Researcher: The target is a phosphoesterase from Candidatus Lokiarchaeota archaeon: MKTIILVIGDTHISSFKDLPKEILQKVKESNWVFHVGDYISPNIVGGFKQLKHDCFKGVYGNADPLAIRKLLPPKVLIEISDIRIGIIHPETGGPDTYLKKRVINEFRHDKVNLIAYGHSHEATIEWVDKTLLVNPGRGYIDEYSNIRSASIAIITIDKEIKAEIKEINH

The starting minibinder is: MTKAEKLFAKQKPKTAKLLRKMLKEVGHTDEEFYEFAKKHRDDAEAIIIFLDFDIDPKEVLEIYKELKEEFLQ

This is the structural model for those sequences.
């Protein structure tokens, strides 16, 4: 009945087990996990695939090594609970407003209700017409780089689609 | 112990077995994999990690073949 989707991206850490404990707990509690690209480590990909199997959907990003780009697709189109969802990591940068226009255009023929995307590190949730756009932001903490908080998005599909950004500090 | 033997000895026994089985399916030697790993450490590590995490060995083999082909150019 209720479907919970965790969206994460930009996980610049070397090991899946080093993801913040709160994020790992929410991964286990979710029905689906989407990763919007920039893993960078194969260990992160392996960890998600091992934990969620077919309920993990990942796309590669522009910073990912060739082995990840050969394992994962550049975009995903999936239907969950009668909701058509696009997942993509835009290849070129720019302000988030530009990226939103690009990802909408990428799925223009697919009648999607929701697009999960990454790249800008800017956590946002925005309705554009009848399509919900979700960017989870930066999904890791690194004190050496003065990155003290991470964010993920939680999408809930019930009678309606709801999404929220969850910030994980420290 | 050869350097290739040392590389395989460092891996979990199951992973080393899967990696060797993968290589034998396409007629590649342990030494050929070592030479690939010496030149392309991050991608060789990715192959090993994917096998460690039980990603389908047939899929991993295709990735390995594509990586070698791209790097031979």
């Amino acid at each position: 009945m209720k479907t919970i989707i965790l969206v994460i991206g930009d996980t610049h850490i070397s090991s899946f087990k080093d993801l913040p404990k709160e994020i790992l707990q929410k991964v286990k509690e979710s029905n689906w996990v989407f990763h919007v690209g920039d893993y960078i480590s194969p260990n992160i990909v392996g960890g998600f695939k091992q934990l969620k199997h077919d309920c993990f959907k990942g796309v590669y990003g522009n910073a990912d090594p060739l082995a990840i780009r050969k394992l994962l697709p550049p975009k995903v189109l999936i239907e969950i609970s009668d909701i058509r969802i696009g997942i993509i990591h835009p290849e070129t940068g720019g302000p988030d407003t530009y990226l939103k226009k690009r990802v909408i255009n990428e799925f223009r023929h697919d009648k999607v209700n929701l697009i999960a995307y990454g790249h800008s590190h800017e956590a946002t949730i925005e309705w554009v017409d009848k399509t919900l756009l979700v960017n989870p932001g930066r999904g890791y903490i690194d004190e050496y780089s003065n990155i003290r908080s991470a964010s993920i998005a939680i999408i809930t599909i019930d009678k309606e689609i709801k999404a929220e950004i969850k910030e994980i500090n420290h | 112990m050869t350097k290739a033997e040392k590389l395989f000895a460092k891996q979990k026994p199951k992973t080393a077995k899967l990696l060797r089985k993968m290589l034998k399916e396409v007629g590649h030697t342990d030494e050929e994999f070592y030479e690939f790993a010496k030149k392309h450490r991050d991608d060789a590590e990715a192959i090993i990690i994917f096998l460690d995490f039980d990603i389908d060995p047939k899929e991993v083999l295709e990735i390995y073949k594509e990586l070698k082909e791209e790097f031979l150019q």

Modeller: All structures and binding effects here are a model's predictions, plausible but unmeasured.

Researcher: Relative to the start, is the I49T+K68Y variant a tighter or a looser binder?

Modeller: Much tighter, by prediction, so it becomes the reference. On binder helix 4, I49 touches target P42; the smaller, polar threonine keeps that contact and adds target N43, which may suit its hydroxyl. Binder position 68, on helix 5, has no stable contact either way. Binder D43 loses its hydrogen bond to the target's A67 backbone, and binder F71 leaves target L66. Neither mutation can be credited alone.

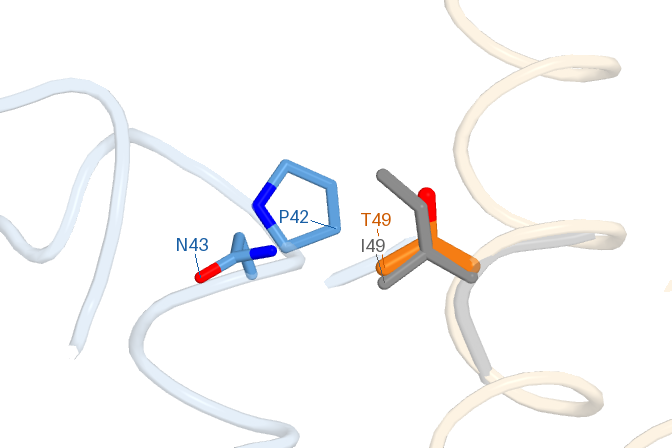
I49T beside target P42 and N43, with the old side chain gray, the new one orange and target residues blue. Each close-up shows one of several predicted models, with close polar atoms joined by dashes; the discussion ignores those that don't recur across predictions.

Researcher: Does I55T+L67K bind less or more avidly than the reference?

Modeller: Far less avidly, the model predicts. Binder loop residue I55 lies against target K49 and L71, and L67 on helix 5 against target L66 and A67. The variant cannot be placed reliably, perhaps because two hydrophobic contact residues turn polar.

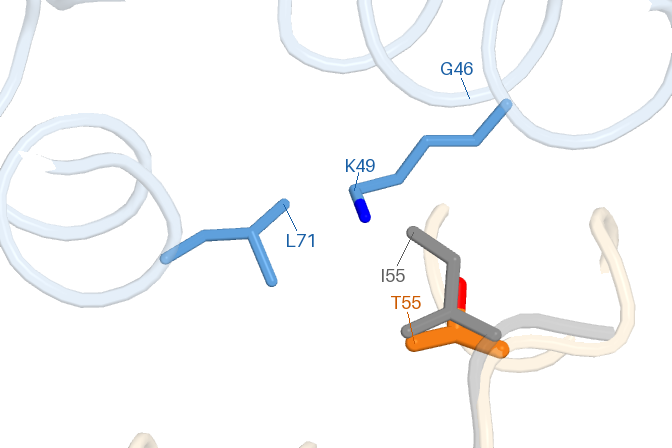
I55T overlaid on the reference pose, near target G46, K49 and L71.

Researcher: Does H28M+A46N improve complementarity at the interface?

Modeller: No, predicted binding worsens sharply, with no dependable pose. Binder H28 is a loop residue without lasting target contact, while A46 on helix 4 rests against target P42. Asparagine may crowd that proline, though its effect is not isolated.

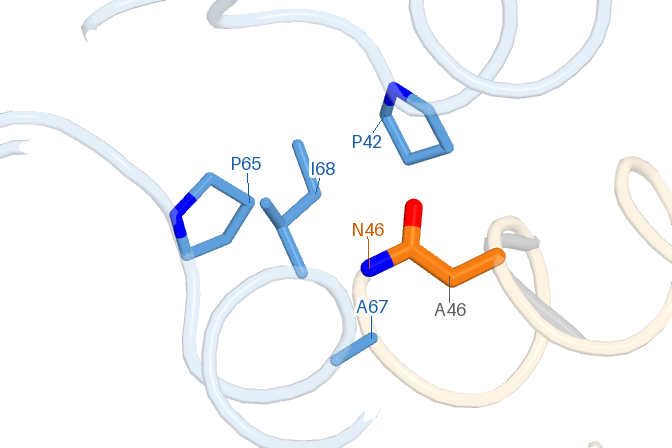
A46N overlaid on the reference pose, near target P42, P65 and A67.

Researcher: Is the effect of F53N on affinity positive, negative, or null?

Modeller: Strongly negative, as computed. On binder helix 4, F53 covers target N43, G46, G47 and Q50. Asparagine retains only G46, and a new hydrogen bond from binder D54 to target Q50 does not compensate. The glycines probably leave a flat surface that suits an aromatic ring.

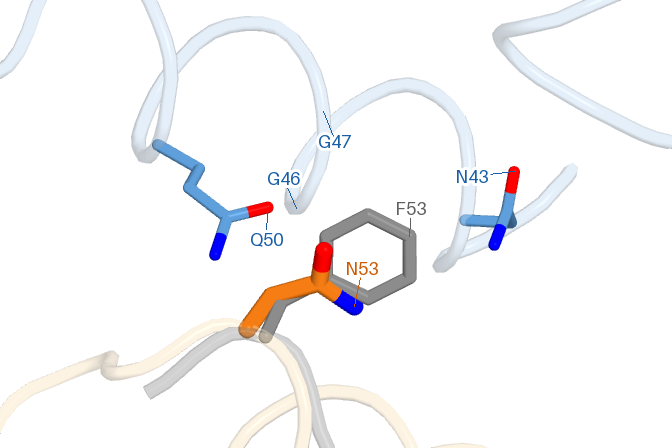
F53N with target N43, G46, G47 and Q50.

Researcher: Is I55L+L67I an upgrade?

Modeller: No, a large predicted downgrade. Binder residue 55 still meets target K49 and L71, and residue 67 still meets target L66 and A67. Binder D43 even gains hydrogen bonds to the backbone of those last two, and binder I63 reaches target A67. The contacts don't explain the loss.

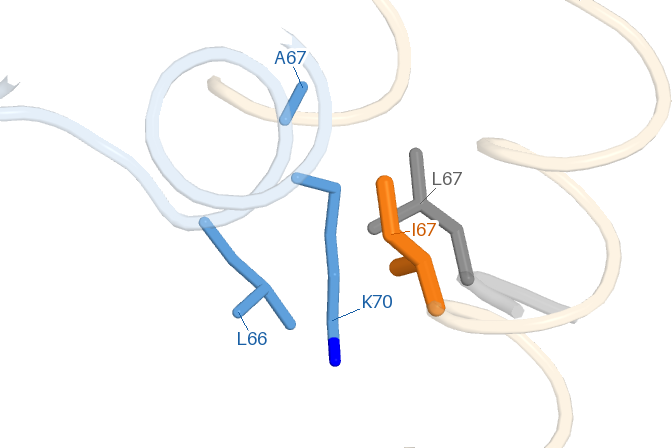
L67I with target L66, A67 and K70.

Researcher: Does F50Y+I55Y make a tighter or a looser binder?

Modeller: Much looser in the model, which finds no convincing placement. F50 on binder helix 4 sits against target P42, A67 and L71, and binder I55 shares L71. An added hydroxyl at 50 or a bulky ring at 55 might fit this nonpolar patch poorly.

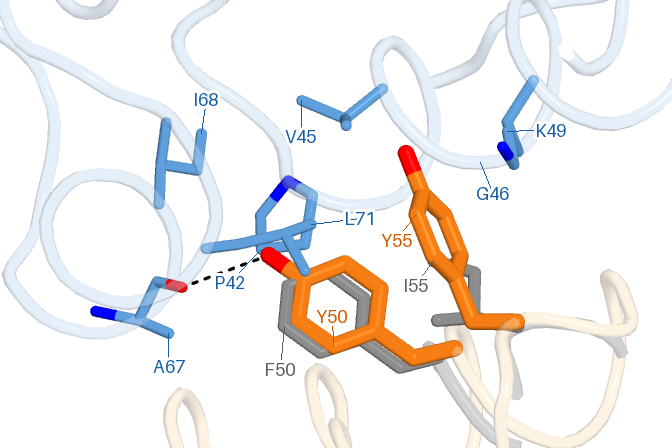
F50Y+I55Y with target P42, K49, A67 and L71.

Researcher: Does A46M+I55Q bind less or more avidly?

Modeller: Far less avidly, by prediction, and its pose is uncertain. Methionine may be too long where binder A46 meets target P42, and glutamine too polar where binder I55 meets target K49 and L71. Either could be responsible.

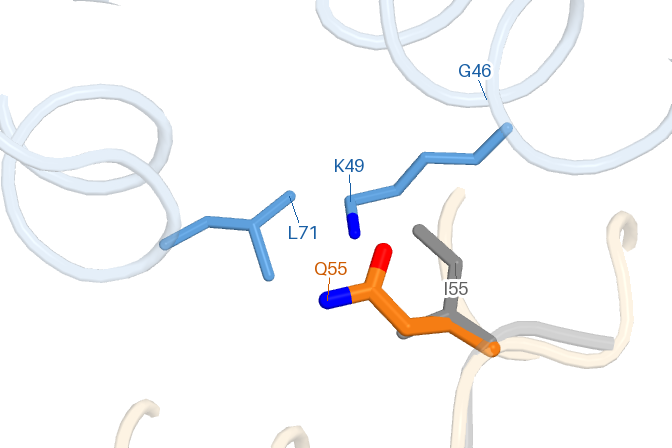
I55Q overlaid on the reference pose, near target G46, K49 and L71.

Researcher: Does I55A alone improve the fit?

Modeller: No, modelled binding worsens greatly, and no reliable complex emerges. This isolates the binder's loop position: alanine is still nonpolar, but presumably too short to cover target K49 and L71 as isoleucine does.

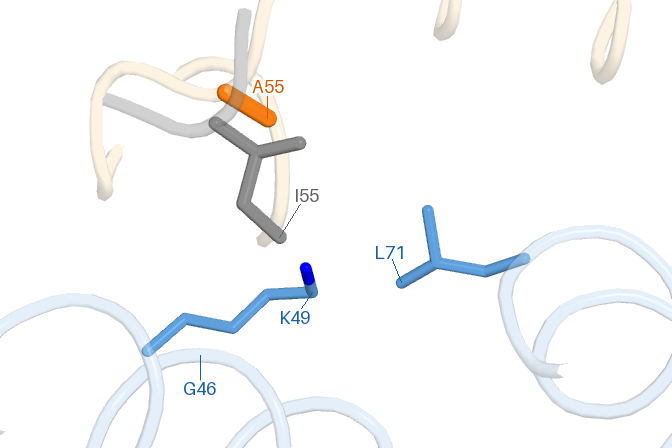
I55A with target G46, K49 and L71.

Researcher: Is the effect of F53K+E70F positive, negative, or null?

Modeller: Strongly negative for predicted affinity, with the pose unresolved. Lysine replaces the binder ring over target G46 and G47, while E70 on binder helix 5 only grazes target L66 in the reference. Given F53N, losing the ring could suffice, but E70F may contribute.

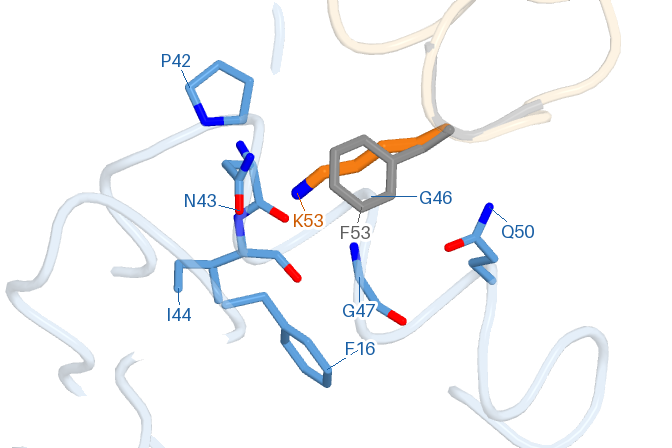
F53K overlaid on the reference pose, near target N43, G46, G47 and Q50.

Researcher: Is A46Y an upgrade?

Modeller: No, a steep downgrade in the prediction, leaving no trustworthy pose. The binder's alanine puts just a methyl group against target P42, and there is probably no room for a tyrosine ring.

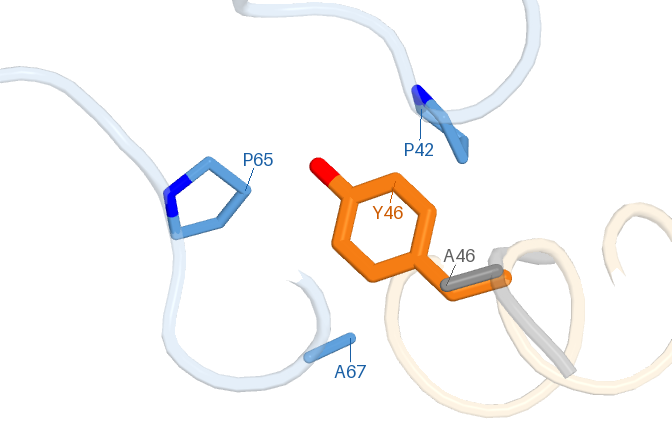
A46Y with target P42, P65 and A67.

Researcher: Is D43A+E59L tighter or looser than the reference?

Modeller: Looser, as modelled. D43 on binder helix 4 brushes target A67, whereas alanine makes no persistent contact. On helix 5, leucine at 59 touches target L71 just as glutamate does. Removing two negative charges may weaken attraction to a site bearing target K49 and K70.

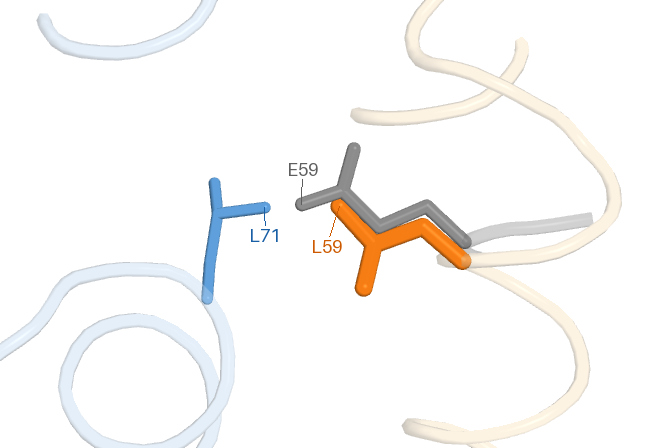
E59L with target L71.

Researcher: Does L67M bind less or more avidly?

Modeller: About equally avidly, by prediction, so the reference keeps leucine. Methionine holds the same contacts with target L66 and A67, suggesting that a flexible hydrophobic chain of similar size can stand in.

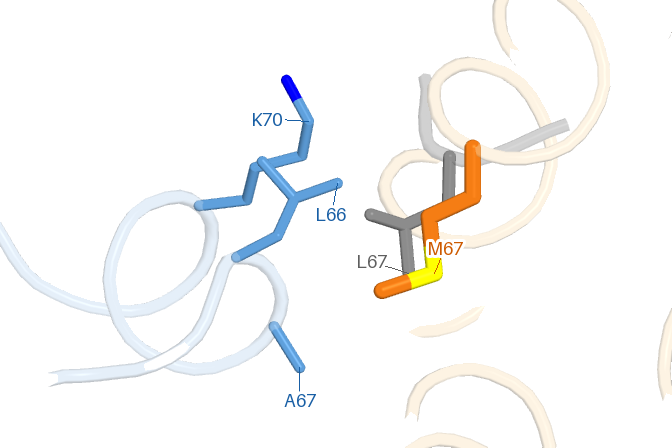
L67M with target L66, A67 and K70.

Researcher: Does F53Y improve complementarity?

Modeller: No, computed binding worsens, though less than with F53N. Tyrosine still covers target N43, G46, G47 and Q50, so the contacts give no explanation. Its hydroxyl may be costly to accommodate.

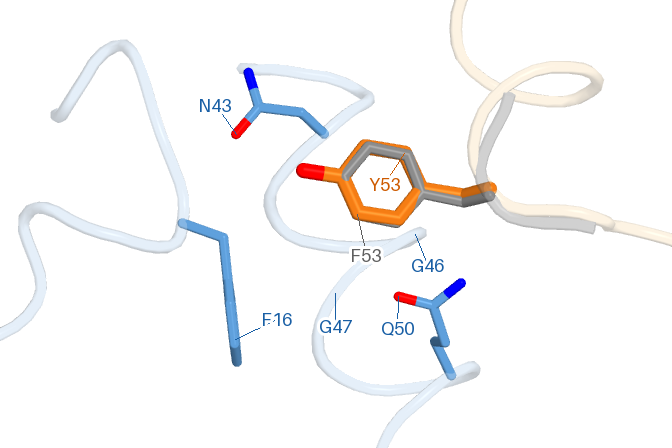
F53Y with target F16, N43, G46, G47 and Q50.

Researcher: Is the effect of A46D on affinity positive, negative, or null?

Modeller: Very negative in the model, which cannot settle on a pose. Aspartate brings bulk and charge to where the binder's methyl meets target P42. Like the other replacements at 46, it suggests a tight, nonpolar space.

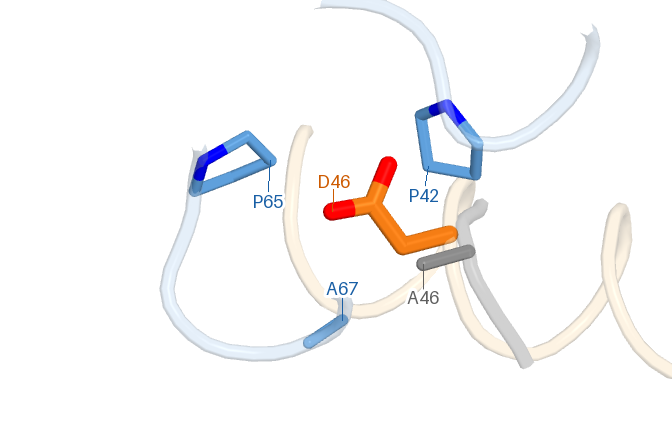
A46D with target P42, P65 and A67.

Researcher: Is I63L an upgrade?

Modeller: Yes, a predicted upgrade, and it becomes the reference. On binder helix 5, I63 touches target K70 and L71; leucine adds target A67. Binder F50 trades target A67 for V45 and G46, and the backbone of binder F53 gains a hydrogen bond to target Q50. Meanwhile, binder I55 leaves target L71, and binder E66 loses its salt bridge to target K70. Leucine's different branching may let the helices seat better.

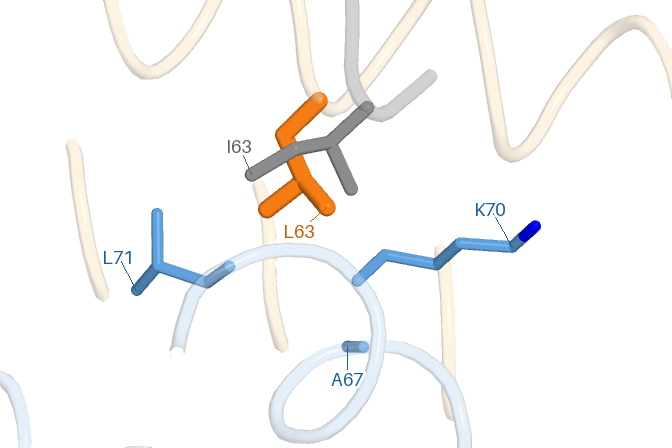
I63L with target A67, K70 and L71.

Researcher: Relative to this reference, is E59V+L67N tighter or looser?

Modeller: Much looser is the prediction, with no credible placement. Binder E59 here touches target L71 and forms a salt bridge with target K49, which valine cannot make. Asparagine replaces the binder leucine against target L66 and A67 with a polar group. Both changes could hurt.

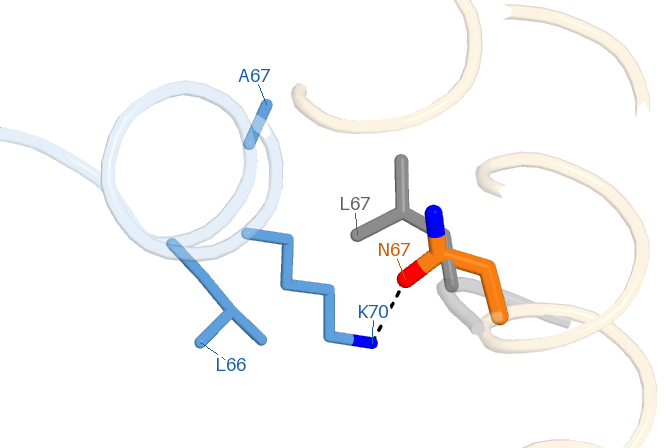
L67N with target L66, A67 and K70.

Researcher: Does F50D+F53N bind less or more avidly?

Modeller: Far less avidly, as computed, and the pose is indeterminate. Binder F50 covers target P42, V45, G46 and L71, while binder F53 covers target N43, G46, G47 and Q50. Swapping both rings for short polar groups probably removes much of the hydrophobic interface.

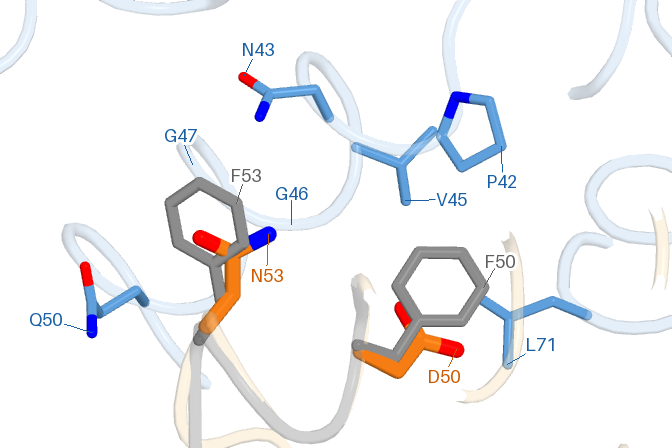
F50D+F53N overlaid on the reference pose, near target P42, G46, Q50 and L71.

Researcher: Which design is best overall?

Modeller: I49T+I63L+K68Y, predicted to bind far better than the start, with a confidently modelled interface: MTKAEKLFAKQKPKTAKLLRKMLKEVGHTDEEFYEFAKKHRDDAEAIITFLDFDIDPKEVLELYKELYEEFLQ

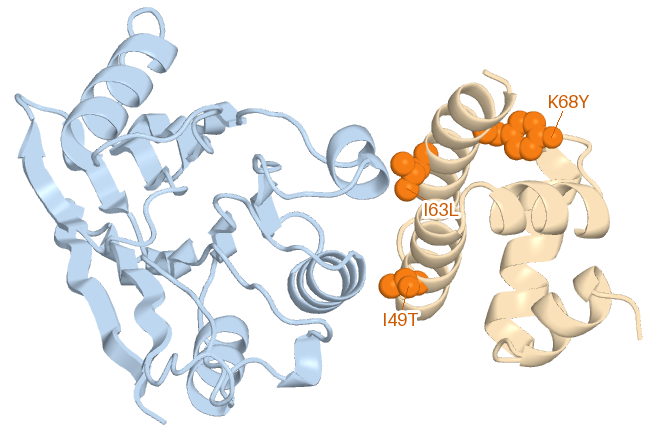
The final complex, with the target pale blue, the binder pale orange and side chains that differ from the start as orange spheres.

Researcher: What does this target want from a binder?

Modeller: The predictions favor a mostly hydrophobic face built from binder helices 4 and 5 and the loop between them. On helix 4, that means a small alanine at 46 against target P42, and phenylalanines at 50 and 53 around target G46, though 50 is never changed alone. Threonine at 49 is favored together with tyrosine at 68.

In the loop, they favor isoleucine at 55 beside target K49. On helix 5, they favor leucine at 63 against target A67, K70 and L71, and leucine or methionine at 67 against target L66 and A67. Binder glutamates 59 and 70 pair with target K49 and K70, although their separate value is unknown.

Avoid bulk or charge at binder position 46, shrinking 55, and losing or hydroxylating the ring at 53. Paired mutations also argue against polar residues at 50 and 67, and against assuming that swaps between leucine and isoleucine are harmless.